Binder design against 2-hydroxychromene-2-carboxylate isomerase

A tryptophan, lying in a loop near a proline-rich stretch of protein surface, is the most distinctive residue of the site described here. It belongs to 2-hydroxychromene-2-carboxylate isomerase from Pseudomonadota, the target for an 80-residue minibinder. All structures were modeled, and the effects on binding are estimates from those models that no experiment has checked.

Target sequence: MPTLEIWLEYASTYSYLTVSRVGALARERGVLLDWQPFWMAPLREQIGMGAPFPHASSKAAYMWRDLERRAHTLGLPYRKPEQYPVNSLQTIRVALVAARQGWCQAFTEEAFRLHWTEGVLIGTEANLHAALGKAGQDPAVVLPLASSPGNKEALKAQTARAIERGIFGSPSFVVGGELFWGDDRLEDALDWAVAQGG

Starting binder sequence: SPRLSREDLEELRRLARRDYDRFLEFLADDDDDDNVDQYYRLQRVLNRILDDDDDDFDDDDDDDDGAAEILRLFRRALRQ

Folding the sequences together gives this model.
Amino acid sequence: MPTLEIWLEYASTYSYLTVSRVGALARERGVLLDWQPFWMAPLREQIGMGAPFPHASSKAAYMWRDLERRAHTLGLPYRKPEQYPVNSLQTIRVALVAARQGWCQAFTEEAFRLHWTEGVLIGTEANLHAALGKAGQDPAVVLPLASSPGNKEALKAQTARAIERGIFGSPSFVVGGELFWGDDRLEDALDWAVAQGG
Amino acid sequence: SPRLSREDLEELRRLARRDYDRFLEFLADDDDDDNVDQYYRLQRVLNRILDDDDDDFDDDDDDDDGAAEILRLFRRALRQ
């Protein structure tokens, strides 16, 4: 089966649309998902991206409304989070453990569902514990692994790998070296994976 | 939580527009959870103060007490 790398930052907004639908789309098309959590903050610093300035309010207002429209078109529930951006670092550290151990999809789907549909924000203990529970994992076991020096080093290596791939945002999809960015490219990336694996 | 004066808010806007990337380099340290928390508080504060309609800046936000601290950190960083 062809493989699609899905590069994901947990503070990302449009990534909600991808996380909510990629599992089913990939199964339907016979594509394996390779979950690649990454932390956008150090990546942004290393590639010299500026923050969204003086256009932030107009672009931000557009984004929140556009996200709501797209969620409704896709039949997805939507609740604007009360805080943005969230501190996603601990969630990303857990997701990296999850990717190595094979439960990243279940963890990620629940973390985003809680955030976008129930107002239990990514970055909170409540979100982390509920998403871990949904993935069948014990926080007392996982959280020390996520905070370990080895996992922190792995996350730094993830930043280097993201830069090597040309990644500059979330969600991003990589298929055999070809990069697609944004939820509106998800189907294109899946089609590419099928065509290459065929 | 101390509320920033209008003059201090205008200074923070000017610094953020000019020196944001340099300031974030100063704050970014992925081994120090307190610096990471301040990084995200900075982003929330700056999103509010750089809004084109920011005449309505509301100090009811639970994170409002961070803006004065962010300005102090900004000023310190730029002296280096």
């Amino acid at each position: 089966m062809p493989t699609l790398e899905i590069w994901l930052e947990y503070a990302s907004t449009y990534s909600y649309l991808t996380v909510s639908r990629v599992g089913a789309l990939a199964r339907e098309r016979g594509v394996l998902l390779d979950w690649q959590p990454f932390w956008m903050a150090p990546l942004r610093e290393q590639i010299g991206m500026g923050a969204p300035f003086p256009h932030a309010s107009s672009k931000a207002a557009y984004m929140w409304r556009d996200l709501e429209r797209r969620a409704h078109t896709l039949g997805l529930p939507y609740r604007k989070p009360e805080q943005y951006p969230v501190n996603s670092l601990q969630t990303i550290r857990v997701a990296l453990v999850a990717a190595r151990q094979g439960w990243c999809q279940a963890f990620t789907e629940e973390a985003f569902r809680l955030h976008w549909t129930e107002g239990v924000l990514i970055g909170t203990e409540a979100n982390l514990h509920a998403a871990l529970g949904k993935a069948g994992q014990d926080p007392a076991v996982v959280l020390p692994l996520a905070s370990s020096p080895g996992n922190k080093e792995a996350l730094k290596a993830q930043t280097a790998r993201a830069i090597e791939r040309g990644i500059f945002g979330s969600p991003s999809f990589v298929v055999g070296g070809e990069l697609f960015w944004g939820d509106d490219r998800l189907e294109d990336a899946l089609d590419w994976a099928v065509a290459q694996g065929g | 939580s101390p509320r920033l004066s209008r003059e201090d808010l205008e200074e923070l806007r000017r610094l953020a527009r000019r020196d944001y990337d340099r300031f974030l380099e100063f704050l970014a340290d992925d081994d120090d959870d307190d610096n990471v928390d301040q990084y995200y508080r900075l982003q929330r504060v700056l999103n509010r103060i750089l809004d084109d309609d920011d005449d309505d800046f509301d100090d009811d936000d639970d994170d409002d007490d961070g803006a004065a601290e962010i300005l102090r950190l900004f000023r310190r960083a730029l002296r280096q």

The starting binder could not be placed on the target with confidence. Each variant was made from, and compared with, the best design up to that point, called the parent sequence. All mutations were in the binder.

Tyr40→Leu, in the binder's second helix, was predicted to bind more weakly than the parent sequence. It replaced an aromatic ring and its hydroxyl with a smaller aliphatic group. Neither design had a reliable placement, so no particular contact could account for the difference.

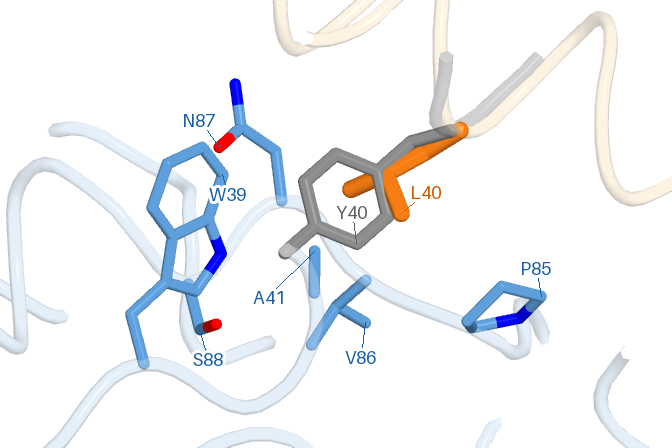
Tyr40→Leu near target Trp39, Pro85, Val86 and Asn87, with the old side chain in gray, the new one in orange and the target's residues in blue. Here and below, any dashes link polar atoms that lie close in one sampled model; the description keeps to bonds found in a majority of the models.

Tyr40→Ile/Leu50→Val also gave a variant predicted to bind more weakly. Both mutations put β-branched residues into the second helix, and such residues generally favor helices less than leucine does. With the binding mode still unresolved, that was only a possible explanation.

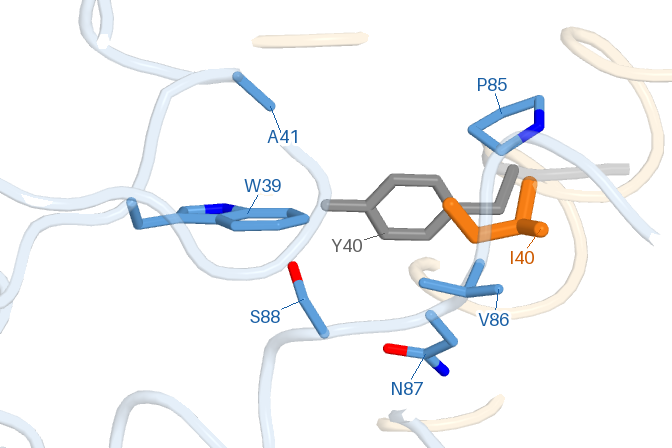
Tyr40→Ile with target Trp39, Pro85, Val86 and Asn87.

With Asp37→Ser, the binder was predicted to bind more weakly. The mutation removed a negative charge from the second helix and left a short hydroxyl side chain, but the model was too uncertain to show a partner for either residue.

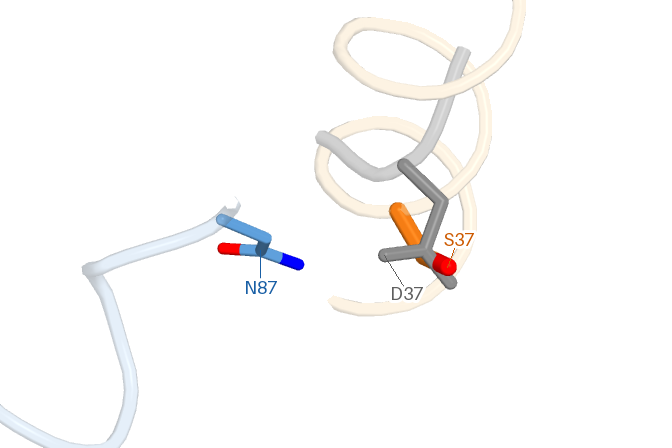
Asp37→Ser with target Asn87.

Asp21→Gln/Val36→Leu/Leu50→Trp led to weaker predicted binding. It neutralized a charge in the first helix and enlarged two hydrophobic side chains in the second, without producing a dependable complex to interpret. The starting design remained the parent sequence.

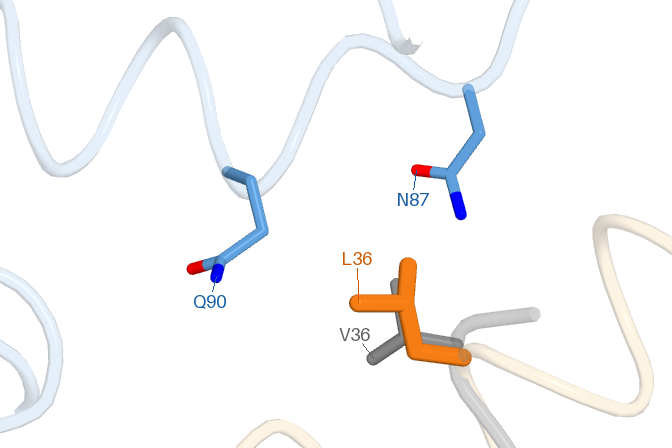
Val36→Leu with target Asn87 and Gln90, the old binder superimposed on the new pose.

Ala28→Met/Asp37→Glu/Gln43→Arg was predicted to bind more tightly and became the parent sequence. The binder now had a defined position on the target. Met28, in the loop between the first two helices, lay against target Trp39 and Ala41, a suitable setting for a long, flexible hydrophobic side chain. Glu37, one methylene longer than the aspartate it replaced, formed a hydrogen bond with target Asn87. Arg43 rested against target Pro85, although it also came near the like charge of target Arg44. Added reach may have helped at each position, but the contributions were not separated.

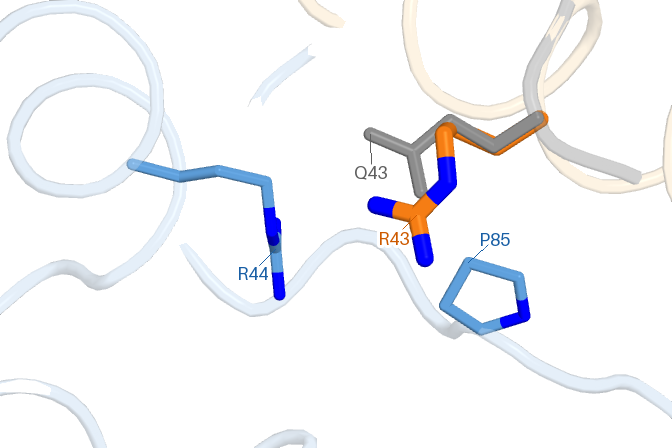
Gln43→Arg with target Arg44 and Pro85.

Leu24→Tyr/Leu27→Tyr, both in the first helix, gave a variant predicted to bind more tightly, and both mutations were carried forward. Leu24 had touched only target Glu45, whereas the broader ring of Tyr24 also covered target Ala41 and Pro42. Position 27 had no consistent contact with the target as either residue. Elsewhere, binder Asp21 met target Gly50 and binder Asp51 met target Ala56, while binder Tyr39 left target Ala41. The wider coverage by Tyr24 was the more obvious explanation, though an indirect effect of Tyr27 remained possible.

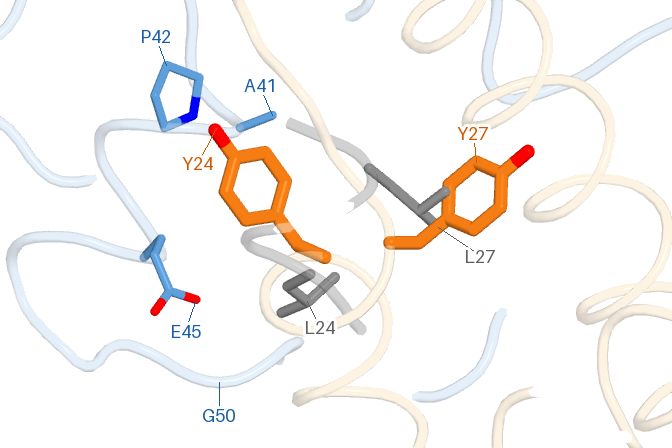
Leu24→Tyr/Leu27→Tyr with target Ala41, Pro42, Glu45 and Gly50.

The Arg44→Asn/Leu50→Met variant was predicted to bind more weakly and was set aside. Binder Arg44, in the second helix, had lain along target Gln83 and Tyr84 and hydrogen-bonded to the backbone of target Pro85. The shorter asparagine still touched Gln83 and bonded to the backbone of Tyr84 and Pro85, but no longer had the nonpolar contact with Tyr84. Position 50 moved from target Pro54 to His55, which binder Arg17 also reached. Backbone hydrogen bonds may not have made up for the loss of arginine's long side chain, although the methionine could also have contributed.

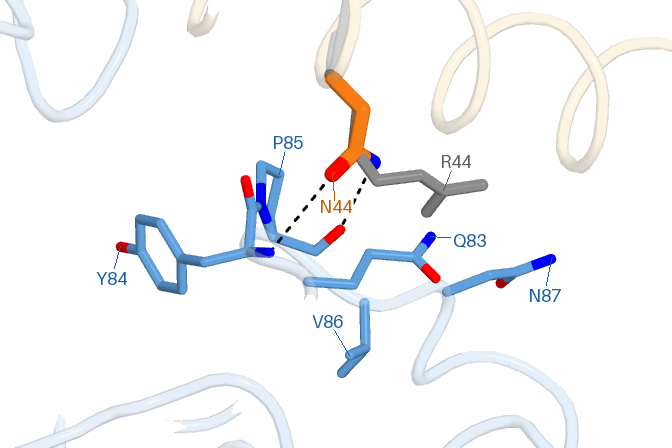
Arg44→Asn with target Gln83, Tyr84 and Pro85.

Asp30→Arg/Tyr40→Trp was predicted to bind much more weakly, and the model no longer settled on a placement. In the parent sequence, the binder's loop residue Asp30 touched target Trp39, while binder Tyr40 hydrogen-bonded to the same tryptophan and fitted against target Pro85, Val86 and Asn87. A bulkier indole without the hydroxyl may have been unable to do both jobs. Reversing the charge at position 30, near a part of the target that includes Arg93 and Lys156, was another plausible cost.

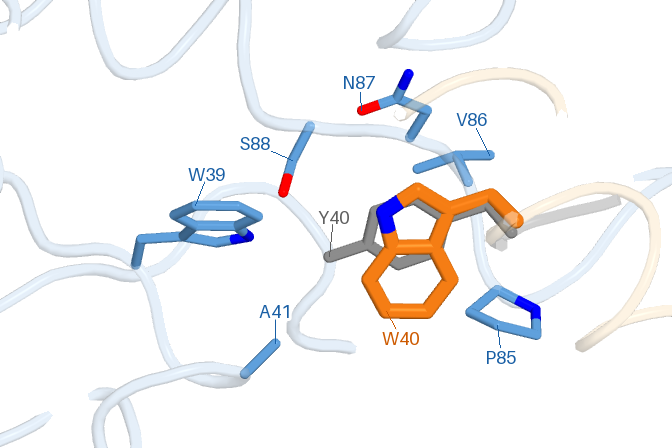
Tyr40→Trp with target Trp39, Pro85, Val86 and Asn87, the variant superimposed on the earlier design's pose.

For Asp33→Glu/Glu37→Arg/Tyr40→Phe, predicted binding was much weaker, again with no trustworthy pose. These mutations altered three polar interactions of the second helix at once: the salt bridge from Asp33 to target Arg93, the hydrogen bond from Glu37 to target Asn87, and the one from Tyr40 to target Trp39. The first acid was lengthened, the second became a base, and the tyrosine lost its hydroxyl. The loss could not be assigned to any one of them.

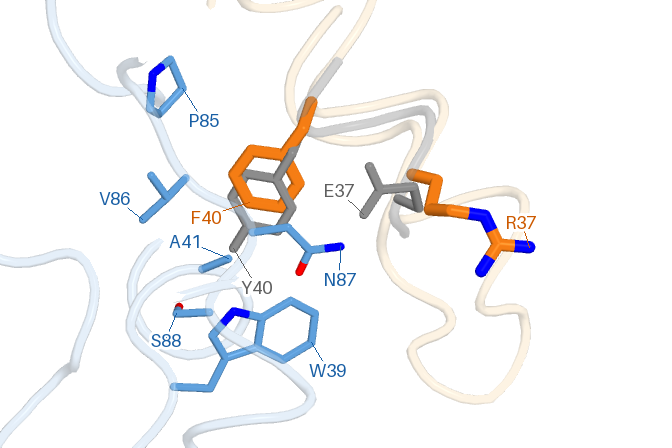
Tyr40→Phe and Glu37→Arg with target Trp39, Pro85, Val86 and Asn87.

Asp30→Ser/Arg44→Pro/Asp52→Glu was likewise predicted to bind much more weakly and had no well-defined complex. Proline could not supply arginine's hydrogen bond to the backbone of target Pro85, and it tends to disrupt a helix, which made it the likeliest cause. However, the variant also removed the charge of Asp30 beside target Trp39 and lengthened Asp52, a loop residue that had only grazed target Ala56.

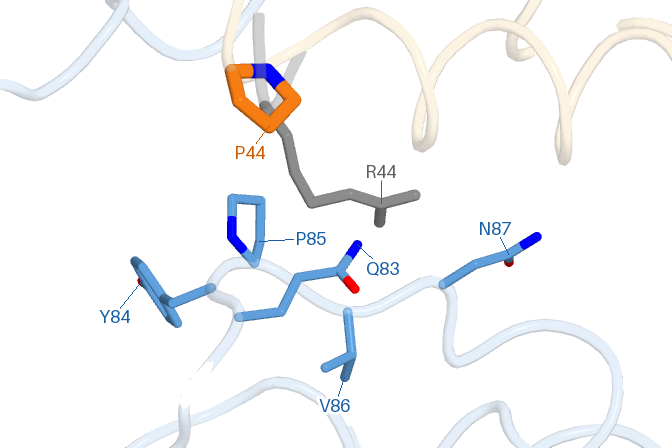
Arg44→Pro with target Gln83, Tyr84 and Pro85.

Tyr40→Phe on its own was predicted to bind more weakly. The phenyl ring kept its place against target Pro85, Val86 and Asn87, but the hydrogen bond to target Trp39 was gone. Binder Arg44 gained contact with target Pro85, and binder Asp51 lost its contact with target Ala56. Because the two side chains differ only by a hydroxyl, the result suggested that the bond to the tryptophan mattered.

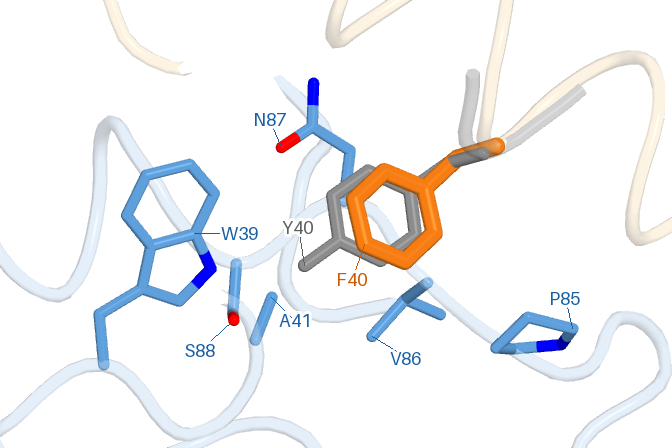
Tyr40→Phe with target Trp39, Pro85, Val86 and Asn87.

Asp33→Glu/Arg43→Tyr produced a variant predicted to bind much more weakly. Glu33 preserved the salt bridge to target Arg93, and Tyr43 added target Pro52 and Pro54 to the Pro85 contact that arginine had made. Binder Tyr20 also reached target Pro52, Tyr24 bonded to the backbone of target Ala41, and the backbone of binder Asp30 bonded to target Arg93. These contacts did not explain the large drop, and they showed that a fuller-looking interface need not be predicted to hold better.

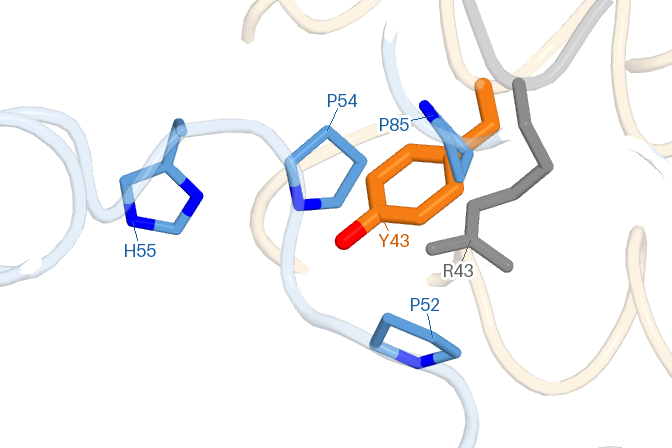
Arg43→Tyr with target Pro52, Pro54 and Pro85.

Arg44→Lys was predicted to bind much more weakly, leaving the binder's position unresolved. Lysine kept the positive charge, so charge alone was evidently insufficient. Arginine's flat guanidinium group offers several hydrogen-bond donors and a broad face, which probably let it bond to the backbone of target Pro85 while lying along Gln83 and Tyr84. That reading also fitted the asparagine and proline variants, neither of which offered the same reach and shape.

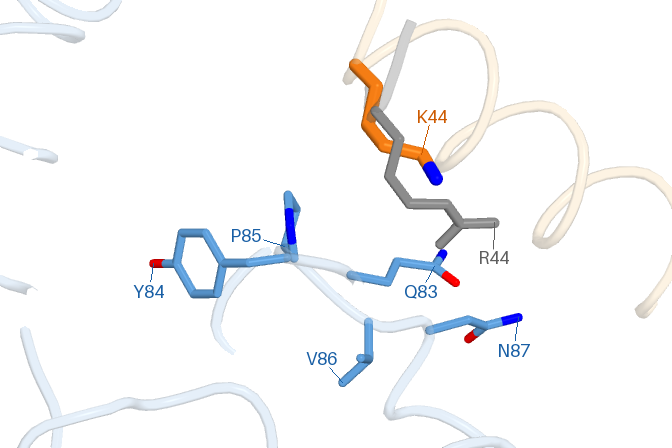
Arg44→Lys with target Gln83, Tyr84 and Pro85.

With Asn35→Gly/Leu50→Met, the binder was predicted to bind more tightly, and this became the parent sequence. Neither new residue, both in the second helix, contacted the target consistently, and Leu50's contact with target Pro54 disappeared. The gains were in the first helix, where Ala16 met target Phe53 and Tyr20 touched target Pro52 and hydrogen-bonded to target Glu45. Binder Asp21 and Asp51 lost their contacts with target Gly50 and Ala56, and the salt bridge from binder Asp31 to target Lys156 opened. The benefit may have come from a small change in how the helices sat. Leu50→Met had earlier accompanied Arg44→Asn in a variant with weaker predicted binding, a reminder that a combined result says little about each mutation.

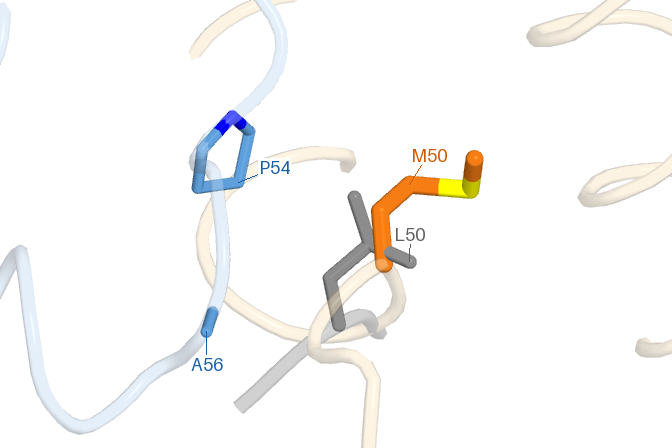
Leu50→Met with target Pro54 and Ala56.

Tyr40→Phe, repeated in this parent sequence, was again predicted to bind more weakly. As before, the ring stayed against target Pro85, Val86 and Asn87 and the hydrogen bond to target Trp39 was lost. Binder Tyr20 also lost its bond to target Glu45, and binder Tyr39 its contact with target Ala41. The same outcome in two backgrounds strengthened the case for the hydroxyl.

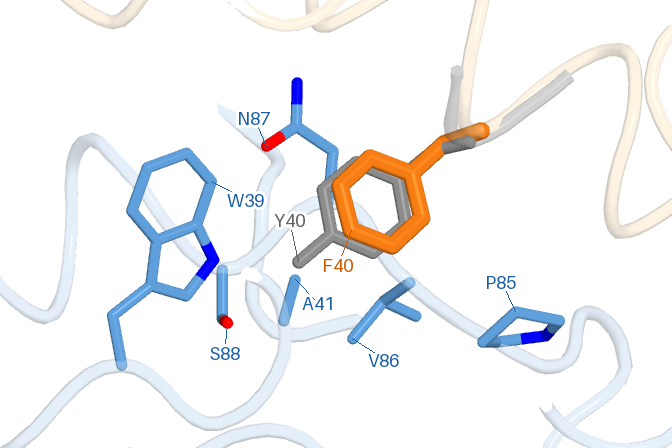
Tyr40→Phe with target Trp39, Pro85, Val86 and Asn87.

Asn47→Gln was predicted to bind more tightly and was kept. Asn47, in the second helix, had hydrogen-bonded to the backbone of target Tyr84. Glutamine gave up that bond and instead lay against target Phe53, Tyr84 and Pro85, its extra methylene apparently helping it span two target loops. Binder Arg17 gained hydrogen bonds to the backbone of target Pro54 and His55, and Tyr20 now rested against target Glu45 rather than bonding to it. Binder Ala16 drew back from target Phe53, and the backbone bond from binder Asp30 to target Arg93 was lost.

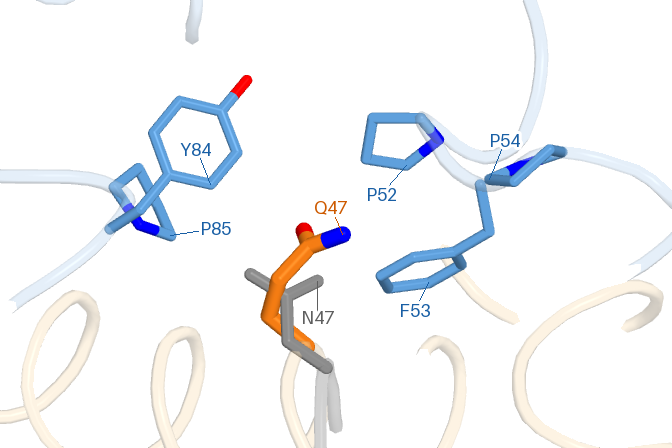
Asn47→Gln with target Phe53, Tyr84 and Pro85.

The Ala16→Ile/Tyr24→Asn variant was predicted to bind much more weakly and was discarded. In the first helix, Ile16 made firmer contact with target Phe53 than alanine had, but Asn24 only brushed target Glu45, where tyrosine had covered both Ala41 and Glu45. The binder shifted: Arg17 lost its bonds to the target backbone and Tyr20 left target Glu45, while Asp30 engaged target Arg93 and Lys156 and Gln47 reached target Pro54. Loss of the ring at position 24 was a likely cause, consistent with the earlier gain when tyrosine was introduced, though the larger isoleucine could also have displaced the helix.

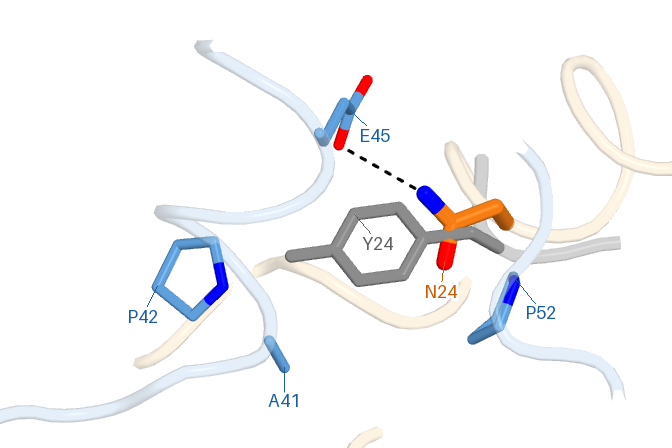
Tyr24→Asn with target Ala41, Pro42 and Glu45.

The best design overall was the Asn47→Gln variant, which carried Leu24→Tyr/Leu27→Tyr/Ala28→Met/Asn35→Gly/Asp37→Glu/Gln43→Arg/Asn47→Gln/Leu50→Met. It was predicted to bind much more tightly than the starting design, with a confidently modeled interface.

Final binder sequence: SPRLSREDLEELRRLARRDYDRFYEFYMDDDDDDGVEQYYRLRRVLQRIMDDDDDDFDDDDDDDDGAAEILRLFRRALRQ

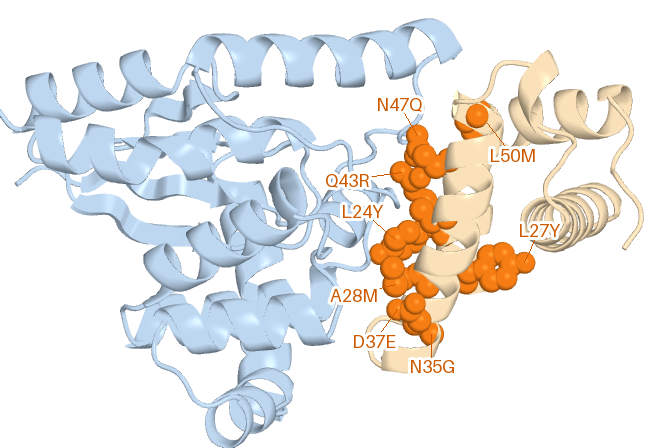
The whole final complex, with the target in pale blue, the binder in pale orange and the side chains that differ from the start as orange spheres.

The predictions favored a binder that surrounds target Trp39 and follows the target loop from Gln83 to Asn87. Single mutations gave the clearest evidence at three binder positions: tyrosine at 40, for its ring and its hydrogen bond to Trp39; arginine at 44, to lie along that loop and bond to its backbone; and glutamine at 47, to span target Phe53, Tyr84 and Pro85. Combined mutations supported an aromatic ring at 24 over target Ala41 and Glu45, methionine at 28 against Trp39, glutamate at 37 for target Asn87, and arginine at 43 against target Pro52, Phe53 and Pro85.

In the final model, binder Tyr20, Leu46 and Met50 added cover around target Phe53, and Arg17 bonded to the neighboring target backbone. The acidic binder residues Asp31 and Asp33 paired with target Lys156 and Arg93, respectively. The predictions argued against removing the hydroxyl at 40 or substituting lysine at 44 and, less directly, against a small side chain at 24, a positive charge at 30 or 37, tyrosine at 43, or proline within the second helix.